A nanobody against an IS200-like transposase domain

The target is a transposase IS200-like domain-containing protein. The site is a patch of strands bordered by loops and a helical stretch, and the binder is a 112-residue nanobody.

Target sequence: MARYRKESHTVSDIKYHFVWITKYRYEVLKGSVAFRLRELLRQGCEANGIEILKGGIQKDHVHMLLSCPTNIAPSEIMQRLKGRTSKLLQEEFPELRKKYWGQHIWGRGYFCGTVGEVDQKMIEEYIANQGKEEGNDNFKIGEE

Starting nanobody: EVQLVESGGGLVQAGGSLRLSCVASGIIYRLGFMAWYRQPPGNERDWVATISDQEIEYADSVKGRFTVSRDNAKNTLYLQMNSLEPEDTATYYCWDIPRGIWGQGTLVTVSS

Folding the sequences together gives this model.
């Protein structure tokens, strides 16, 4: 296996725009659930060496602009983030567990696009303008 | 700039069918993640269906009657509506989820 000195330069240029939705588009990502989801996503990204450049949680979907290591496929990133959050949220919120009958809370579908600088600004503005939340935080939750 | 334009709406009798189209222009990304919504007169927008690379999901009220498809070569999203009911009367919108862009809408009126 060839090793090359590109860790900081090469990895920092791999940016993905991920979007995924709740199963059935139920509007369950609100209140305490949404705040906890944000914590869990921050933890999952940190554990995988992923930097959150921008994030947004709406009632029925999540947008994230992530800077990711090249050695983790987008599908694996989604599997890790969706799996952990579905499990832990249902363990912590009985109402959510009941609504999904203990099944996965996320739809299988997701969007993943690679991002150039021009597209990044547009994506950041879209994420930042979702919901009514204001502020300097790079990971916002839509207001209910 | 990306724009979405819906078409294919009109007046149809109950039990009839319509096919709606949503044409996207100025695309930087593929039509990888799209939705159909509808707004009945005097009401809020309701989710109808979502299509991604992995699955298509429908609202219970339309499941079995509506079919979503897309043609990425033409940058077009379709909604085939069968067995239409008066309750399906609404302005139908396509939504490009990753870009946050809505179309202008196309009116469907189902007469009894």
């Amino acid at each position: 296996m060839a090793r090359y000195r590109k860790e900081s330069h090469t990895v920092s240029d791999i940016k993905y725009h991920f979007v995924w939705i709740t199963k059935y588009r139920y509007e369950v990502l609100k209140g305490s659930v949404a705040f906890r989801l944000r914590e869990l996503l921050r933890q999952g990204c940190e554990a995988n060496g992923i930097e959150i450049l921008k994030g947004g949680i709406q009632k029925d979907h999540v947008h994230m602009l992530l800077s990711c290591p090249t050695n983790i496929a987008p599908s694996e990133i989604m599997q890790r983030l969706k799996g952990r959050t579905s499990k832990l949220l249902q363990e912590e919120f009985p109402e959510l567990r009941k609504k999904y009958w203990g099944q996965h809370i996320w739809g299988r579908g997701y969007f993943c696009g690679t991002v150039g600088e021009v597209d990044q600004k547009m994506i950041e503005e879209y994420i930042a303008n979702q919901g009514k939340e204001e502020g300097n935080d790079n990971f916002k939750i839509g207001e209910e | 700039e990306v724009q979405l334009v819906e078409s294919g709406g009109g007046l149809v009798q109950a039990g009839g069918s319509l096919r709606l189209s949503c044409v996207a222009s100025g695309i930087i990304y593929r039509l990888g993640f799209m939705a159909w919504y509808r707004q009945p007169p005097g009401n809020e927008r309701d989710w109808v269906a979502t299509i991604s690379d992995q699955e298509i999901e429908y609202a219970d009220s339309v499941k079995g009657r509506f079919t979503v498809s897309r043609d990425n070569a033409k940058n077009t999203l379709y909604l085939q509506m069968n067995s239409l009911e008066p309750e399906d009367t609404a302005t139908y919108y396509c939504w490009d989820i990753p870009r946050g862009i809505w179309g202008q809408g196309t009116l469907v009126t189902v007469s009894s």

Numbering is sequential along each chain, with no antibody scheme applied. The target's strands contribute V19, I21, H61, H63 and F111, its loops K23, R25, G107 to Y110 and D119, and its helical region M122, I123 and Y126. Nothing here is measured in a laboratory: every structure and outcome comes from a computer prediction. Each candidate is compared with the template, meaning the best design so far, and all substitutions are in the nanobody.

Candidate 1. What does P98→I in CDR3 do? Result: The modelled interface improves. Isoleucine touches target F111, as proline does, while nanobody R30, E55 and I97 gain contacts with target F111, G109 and I21, respectively. A larger nonpolar side chain and a freer backbone may help the loop settle against the strands. This becomes the template.

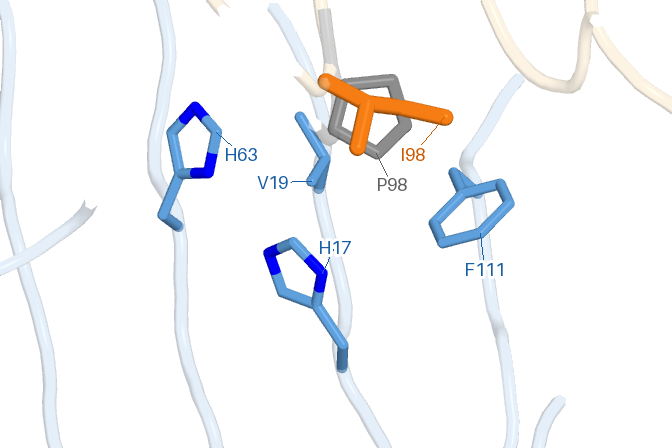
P98→I near target V19, H63 and F111, with the old side chain gray, the new one orange and target residues blue. Each close-up shows one of several predicted models, with close polar atoms joined by dashes; the text counts only contacts that most of the models share.

Candidate 2. How does R30→D + I98→M + G100→R, spanning CDR1 and CDR3, fare? Result: It comes out far behind in the prediction. In the template, R30 and I98 lie against target F111, R30 hydrogen-bonds to the backbone of target C112, and G100 grazes target Y126. The candidate cannot be placed reliably, so no single substitution can be blamed.

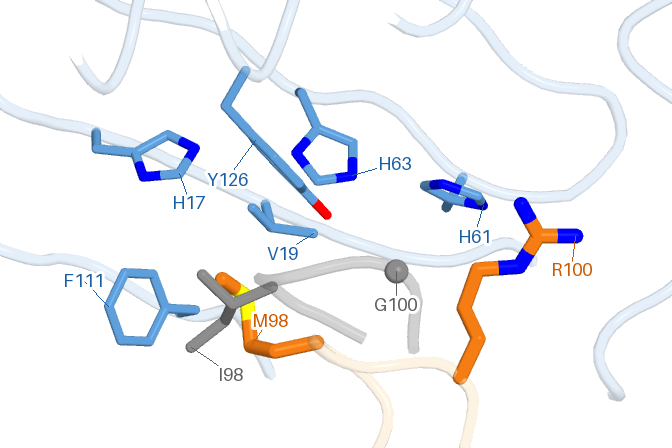
I98→M and G100→R with target V19, H63, F111 and Y126.

Candidate 3. What follows from F33→Q + S52→T + R99→M, one in each CDR? Result: The nanobody is predicted to bind much worse. The template's F33 covers target V19, W20, I21, Y110 and F111, S52 meets target G109, and R99 brushes target Y126. No dependable binding arrangement emerges. Putting polar glutamine on a hydrophobic patch is a plausible cause, but its effect is not isolated.

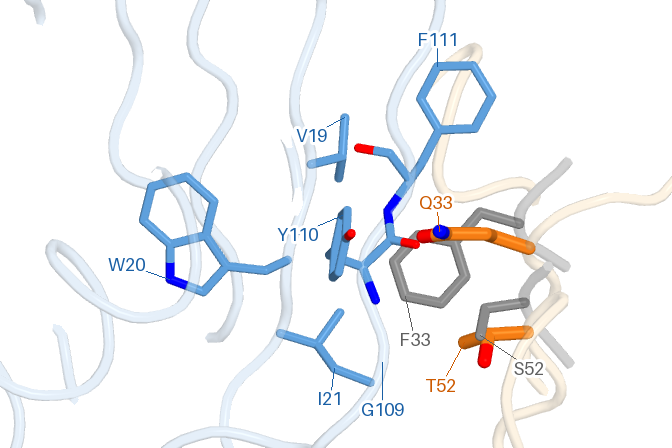
F33→Q and S52→T with target V19, I21, G109 and F111.

Candidate 4. What is the effect of I98→T in CDR3? Result: The modelled interface deteriorates. Threonine still reaches target F111, but nanobody W95 loses contact with target R25. Like proline, threonine offers less nonpolar surface than isoleucine, which may explain why both do worse here.

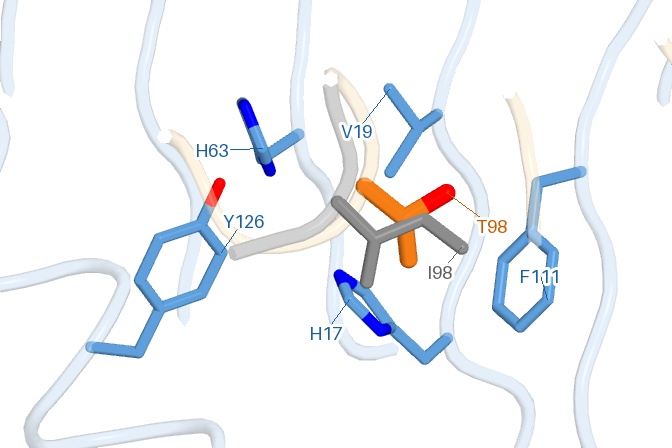
I98→T beside target V19, H63 and F111.

Candidate 5. How does W95→Q, at the start of CDR3, compare? Result: It is expected to enhance affinity greatly. Tryptophan rests against target R25 and H61, whereas glutamine hydrogen-bonds to R25. Nanobody Y37 now also leans on that arginine, and nanobody E57 gains a salt bridge to target R108, although nanobody E55 loses its backbone hydrogen bonds to target R108 and G109. A slimmer, polar partner seems to suit the arginine better than a bulky ring. The template now carries P98→I + W95→Q.

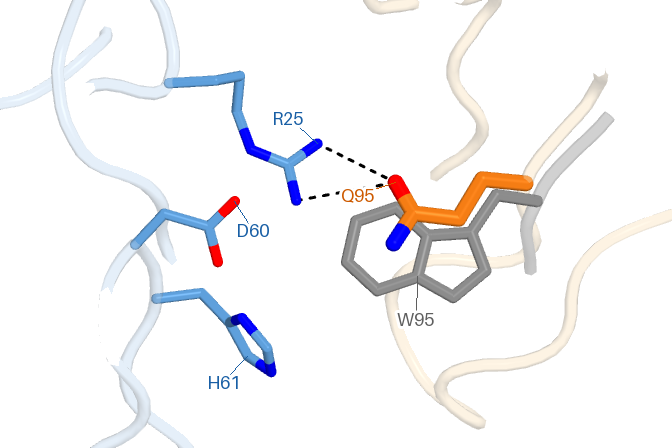
W95→Q beside target R25, D60 and H61.

Candidate 6. What happens with E57→P in CDR2? Result: It is predicted to be highly damaging. Glutamate forms salt bridges with target K23 and R108, while proline makes no lasting contact. Nanobody Y29 gains contacts with target F111 and I123, and nanobody E55 regains a bond to the target R108 backbone, but these apparently cannot replace the charge pairing.

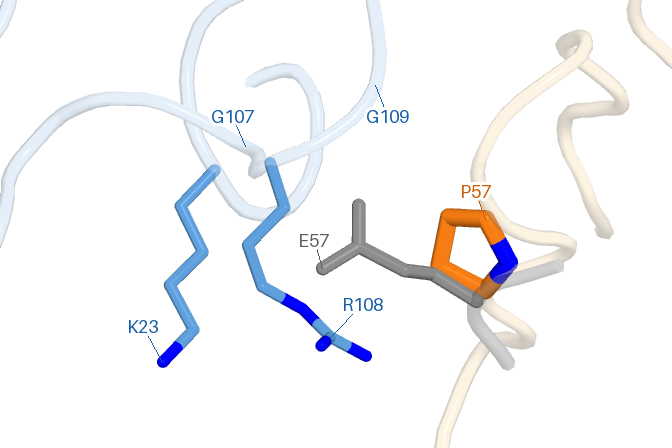
E57→P near target K23 and R108.

Candidate 7. Where does F33→V in CDR1 leave the design? Result: It comes out behind in the prediction. Phenylalanine spans target V19 to I21 and G109 to F111, but valine reaches only F111. Nanobody Q54 and E55 gain contacts along the target's 108–109 loop, while nanobody E57 loses its salt bridge to target R108. Valine is probably too short to cover the patch.

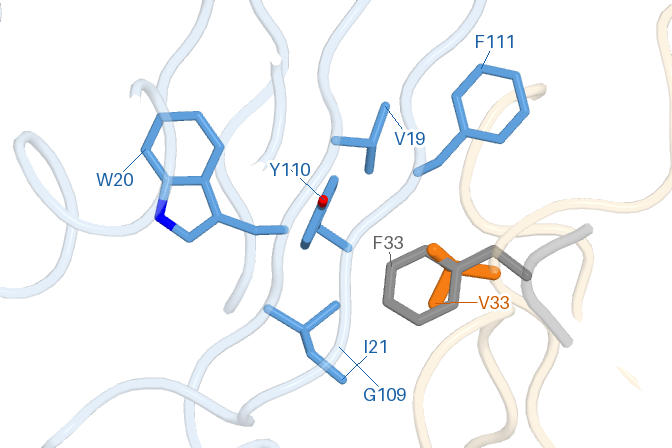
F33→V with target V19, I21, Y110 and F111.

Candidate 8. What does R99→V in CDR3 change? Result: It is predicted to be tolerated, with about the same outcome as the template. Arginine only skims target Y126, and valine sits against it more fully. That contact alone seems to add little, and the template stays unchanged.

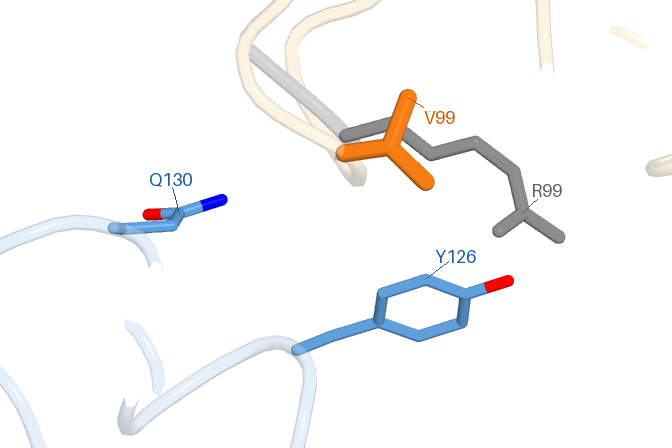
R99→V near target Y126 and Q130.

Candidate 9. How does I28→S + E55→D + R99→Y, across all three CDRs, perform? Result: The nanobody is predicted to bind better. Its position 28 has no sustained target contact with either residue, and D55 keeps the salt bridge that E55 makes to target R108. In place of arginine's glancing touch on target Y126, Y99 lies against target D119, M122 and I123 and hydrogen-bonds to the D119 backbone. Nanobody V2 also gains contact with target M122. Tyrosine's ring and hydroxyl could suit this helical edge, though no candidate tests it alone. All three substitutions join the template.

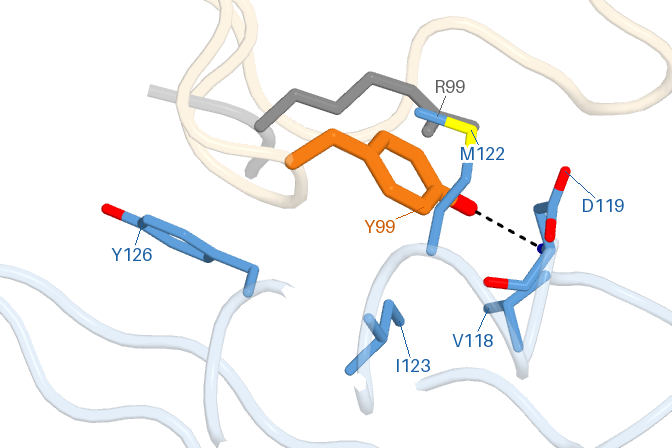
R99→Y with target D119, M122, I123 and Y126.

Candidate 10. What comes of T50→V + S52→G in CDR2 together with Y99→R in CDR3? Result: The modelled interface deteriorates sharply. V50 keeps threonine's contact with target I21, but G52 loses serine's with target G109, and R99 holds none of tyrosine's contacts. Nanobody V2 leaves target M122, and nanobody Q54 and I98 lose hydrogen bonds to target Y110 and H63. Nanobody Y29 gains contact with target F111. This fits a useful role for Y99, but the CDR2 substitutions may share the cost.

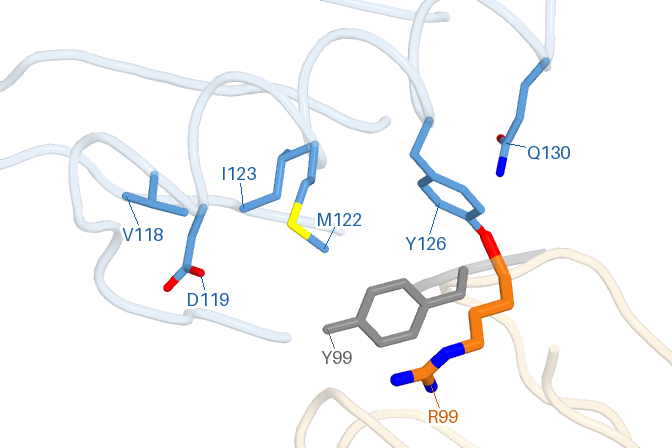
Y99→R with target D119, M122 and I123.

Candidate 11. What is the outcome of E57→R in CDR2? Result: It is expected to reduce affinity severely. In the current template, E57 pairs with target K23, touches G107 and hydrogen-bonds to the R108 backbone. With arginine, the prediction finds no trustworthy placement. A positive charge beside target K23 and R108 is likely to be repelled.

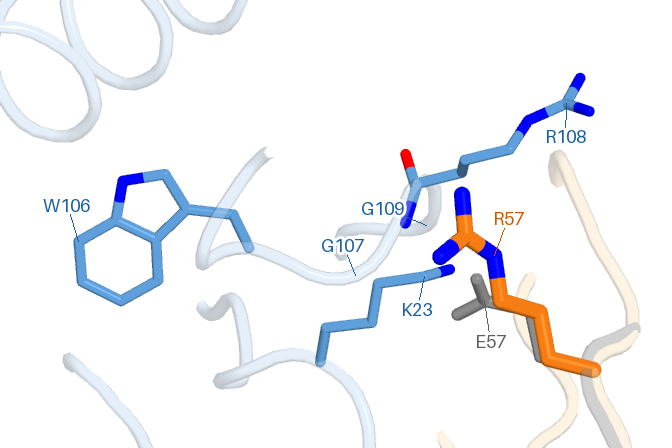
E57→R, laid onto the template's pose, near target K23, G107 and R108.

Candidate 12. How does the design respond to I97→Y in CDR3? Result: It falls far behind in the prediction. Tyrosine keeps isoleucine's contacts with target I21 and R25 and adds a hydrogen bond to R25. However, nanobody Q95 loses its own bond to that arginine, and nanobody E57 loses its bond to the target R108 backbone. The larger ring may disturb its neighbours, so an added hydrogen bond need not be a net gain.

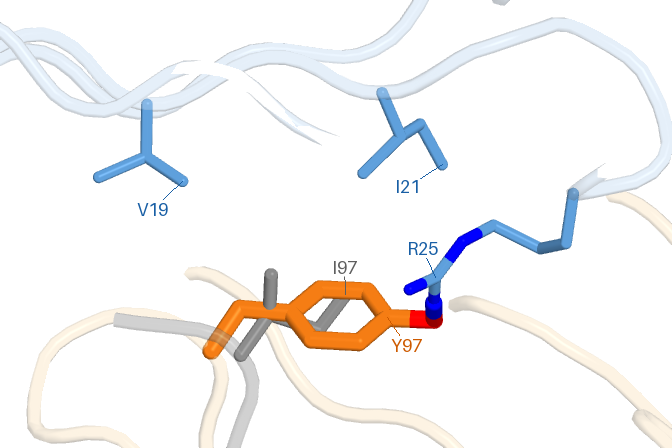
I97→Y beside target V19, I21 and R25.

Candidate 13. And I97→T at the same position? Result: The nanobody is predicted to bind worse. Threonine gives up target I21 and R25, instead touching H61 and bonding to H63 through its own backbone. Nanobody Q95 and E57 lose the same hydrogen bonds as with tyrosine, and nanobody Y37 no longer leans on target R25. Together, the two variants suggest that this spot suits a medium-sized nonpolar side chain.

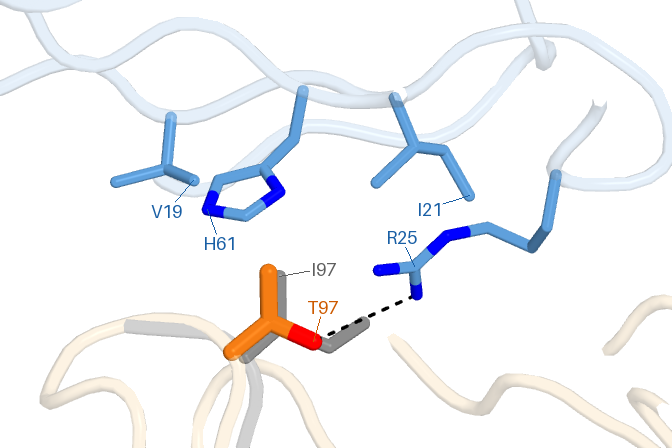
I97→T with target I21, R25 and H61.

Candidate 14. What does E57→W in CDR2 bring? Result: It is predicted to be very damaging. Tryptophan lies against target R108 and G109 but lacks glutamate's salt bridge to K23 and its backbone hydrogen bond. Nanobody F33 and S52 lose target G109, and nanobody D55 no longer rests against target R108. Proline, arginine and tryptophan all remove the negative charge, which is probably what this position needs.

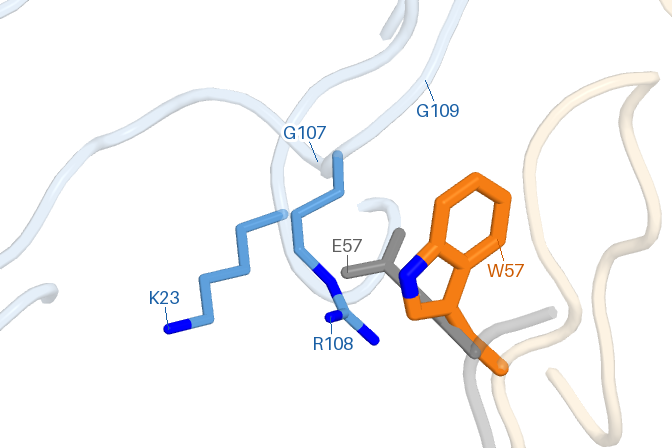
E57→W near target K23, R108 and G109.

Candidate 15. How does F33→L in CDR1 turn out? Result: The prediction puts it about level with the template. Leucine keeps target V19 and F111 but loses I21, G109 and Y110, while nanobody R30 gains contact with target F111 and a hydrogen bond to the C112 backbone. Leucine's longer reach than valine's, perhaps helped by R30, may be enough, so a ring seems optional. The template keeps F33.

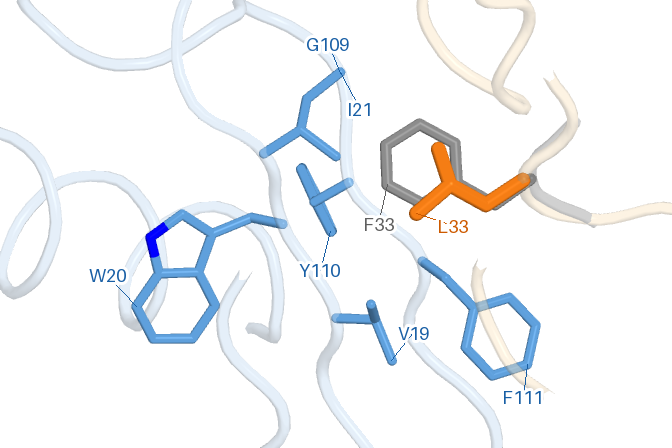
F33→L with target V19, I21 and F111.

Candidate 16. What about R30→K in CDR1 with S52→A + D55→Q in CDR2? Result: The combination is expected to reduce affinity. K30 loses arginine's faint contact with target F111 and C112, and A52 leaves target G109, only brushing Y110. Q55 touches target R108 and G109 but cannot form aspartate's salt bridge. Nanobody F33 also loses target G109, and nanobody Q54 loses target Y110. The missing charge may matter, but the three effects cannot be separated.

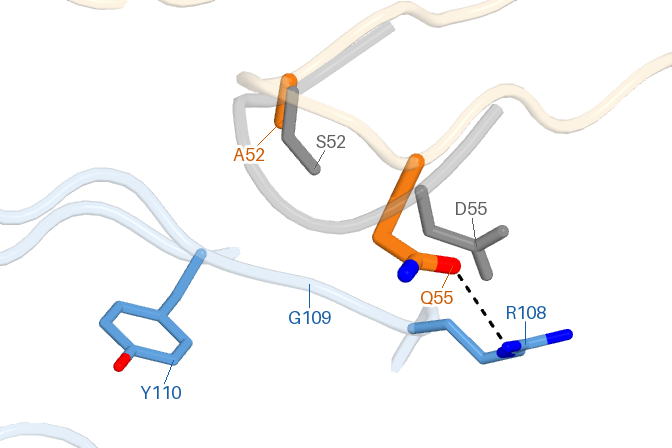
D55→Q and S52→A with target R108, G109 and Y110.

The best design overall is candidate 9, which carries I28→S + E55→D + W95→Q + P98→I + R99→Y. It comes out far ahead of the starting nanobody in the prediction, and its interface is modelled with confidence.

Final nanobody: EVQLVESGGGLVQAGGSLRLSCVASGISYRLGFMAWYRQPPGNERDWVATISDQDIEYADSVKGRFTVSRDNAKNTLYLQMNSLEPEDTATYYCQDIIYGIWGQGTLVTVSS

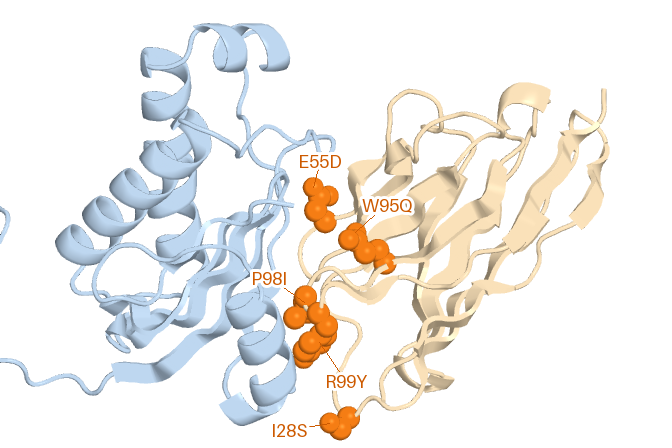
The final complex, with the target pale blue, the nanobody pale orange and the side chains that differ from the start as orange spheres.

The predictions favor nonpolar cover for the target's V19, I21 and F111, supplied by phenylalanine or leucine at nanobody position 33 and isoleucine at 97 and 98. Beside target K23 and R108 they favor negative charge, clearly glutamate at nanobody 57 and, less certainly, an acid at 55. Target R25 is best met by glutamine at nanobody 95, alongside framework Y37 and W47. Tyrosine at nanobody 99 appears to suit target D119, M122 and I123, although the evidence comes only from combined substitutions.

In the nanobody, the predictions argue against removing or reversing the charge at 57, shortening 33 to valine, placing threonine at 97 or 98, and putting a bulky ring at 95 or 97, next to the target's R25.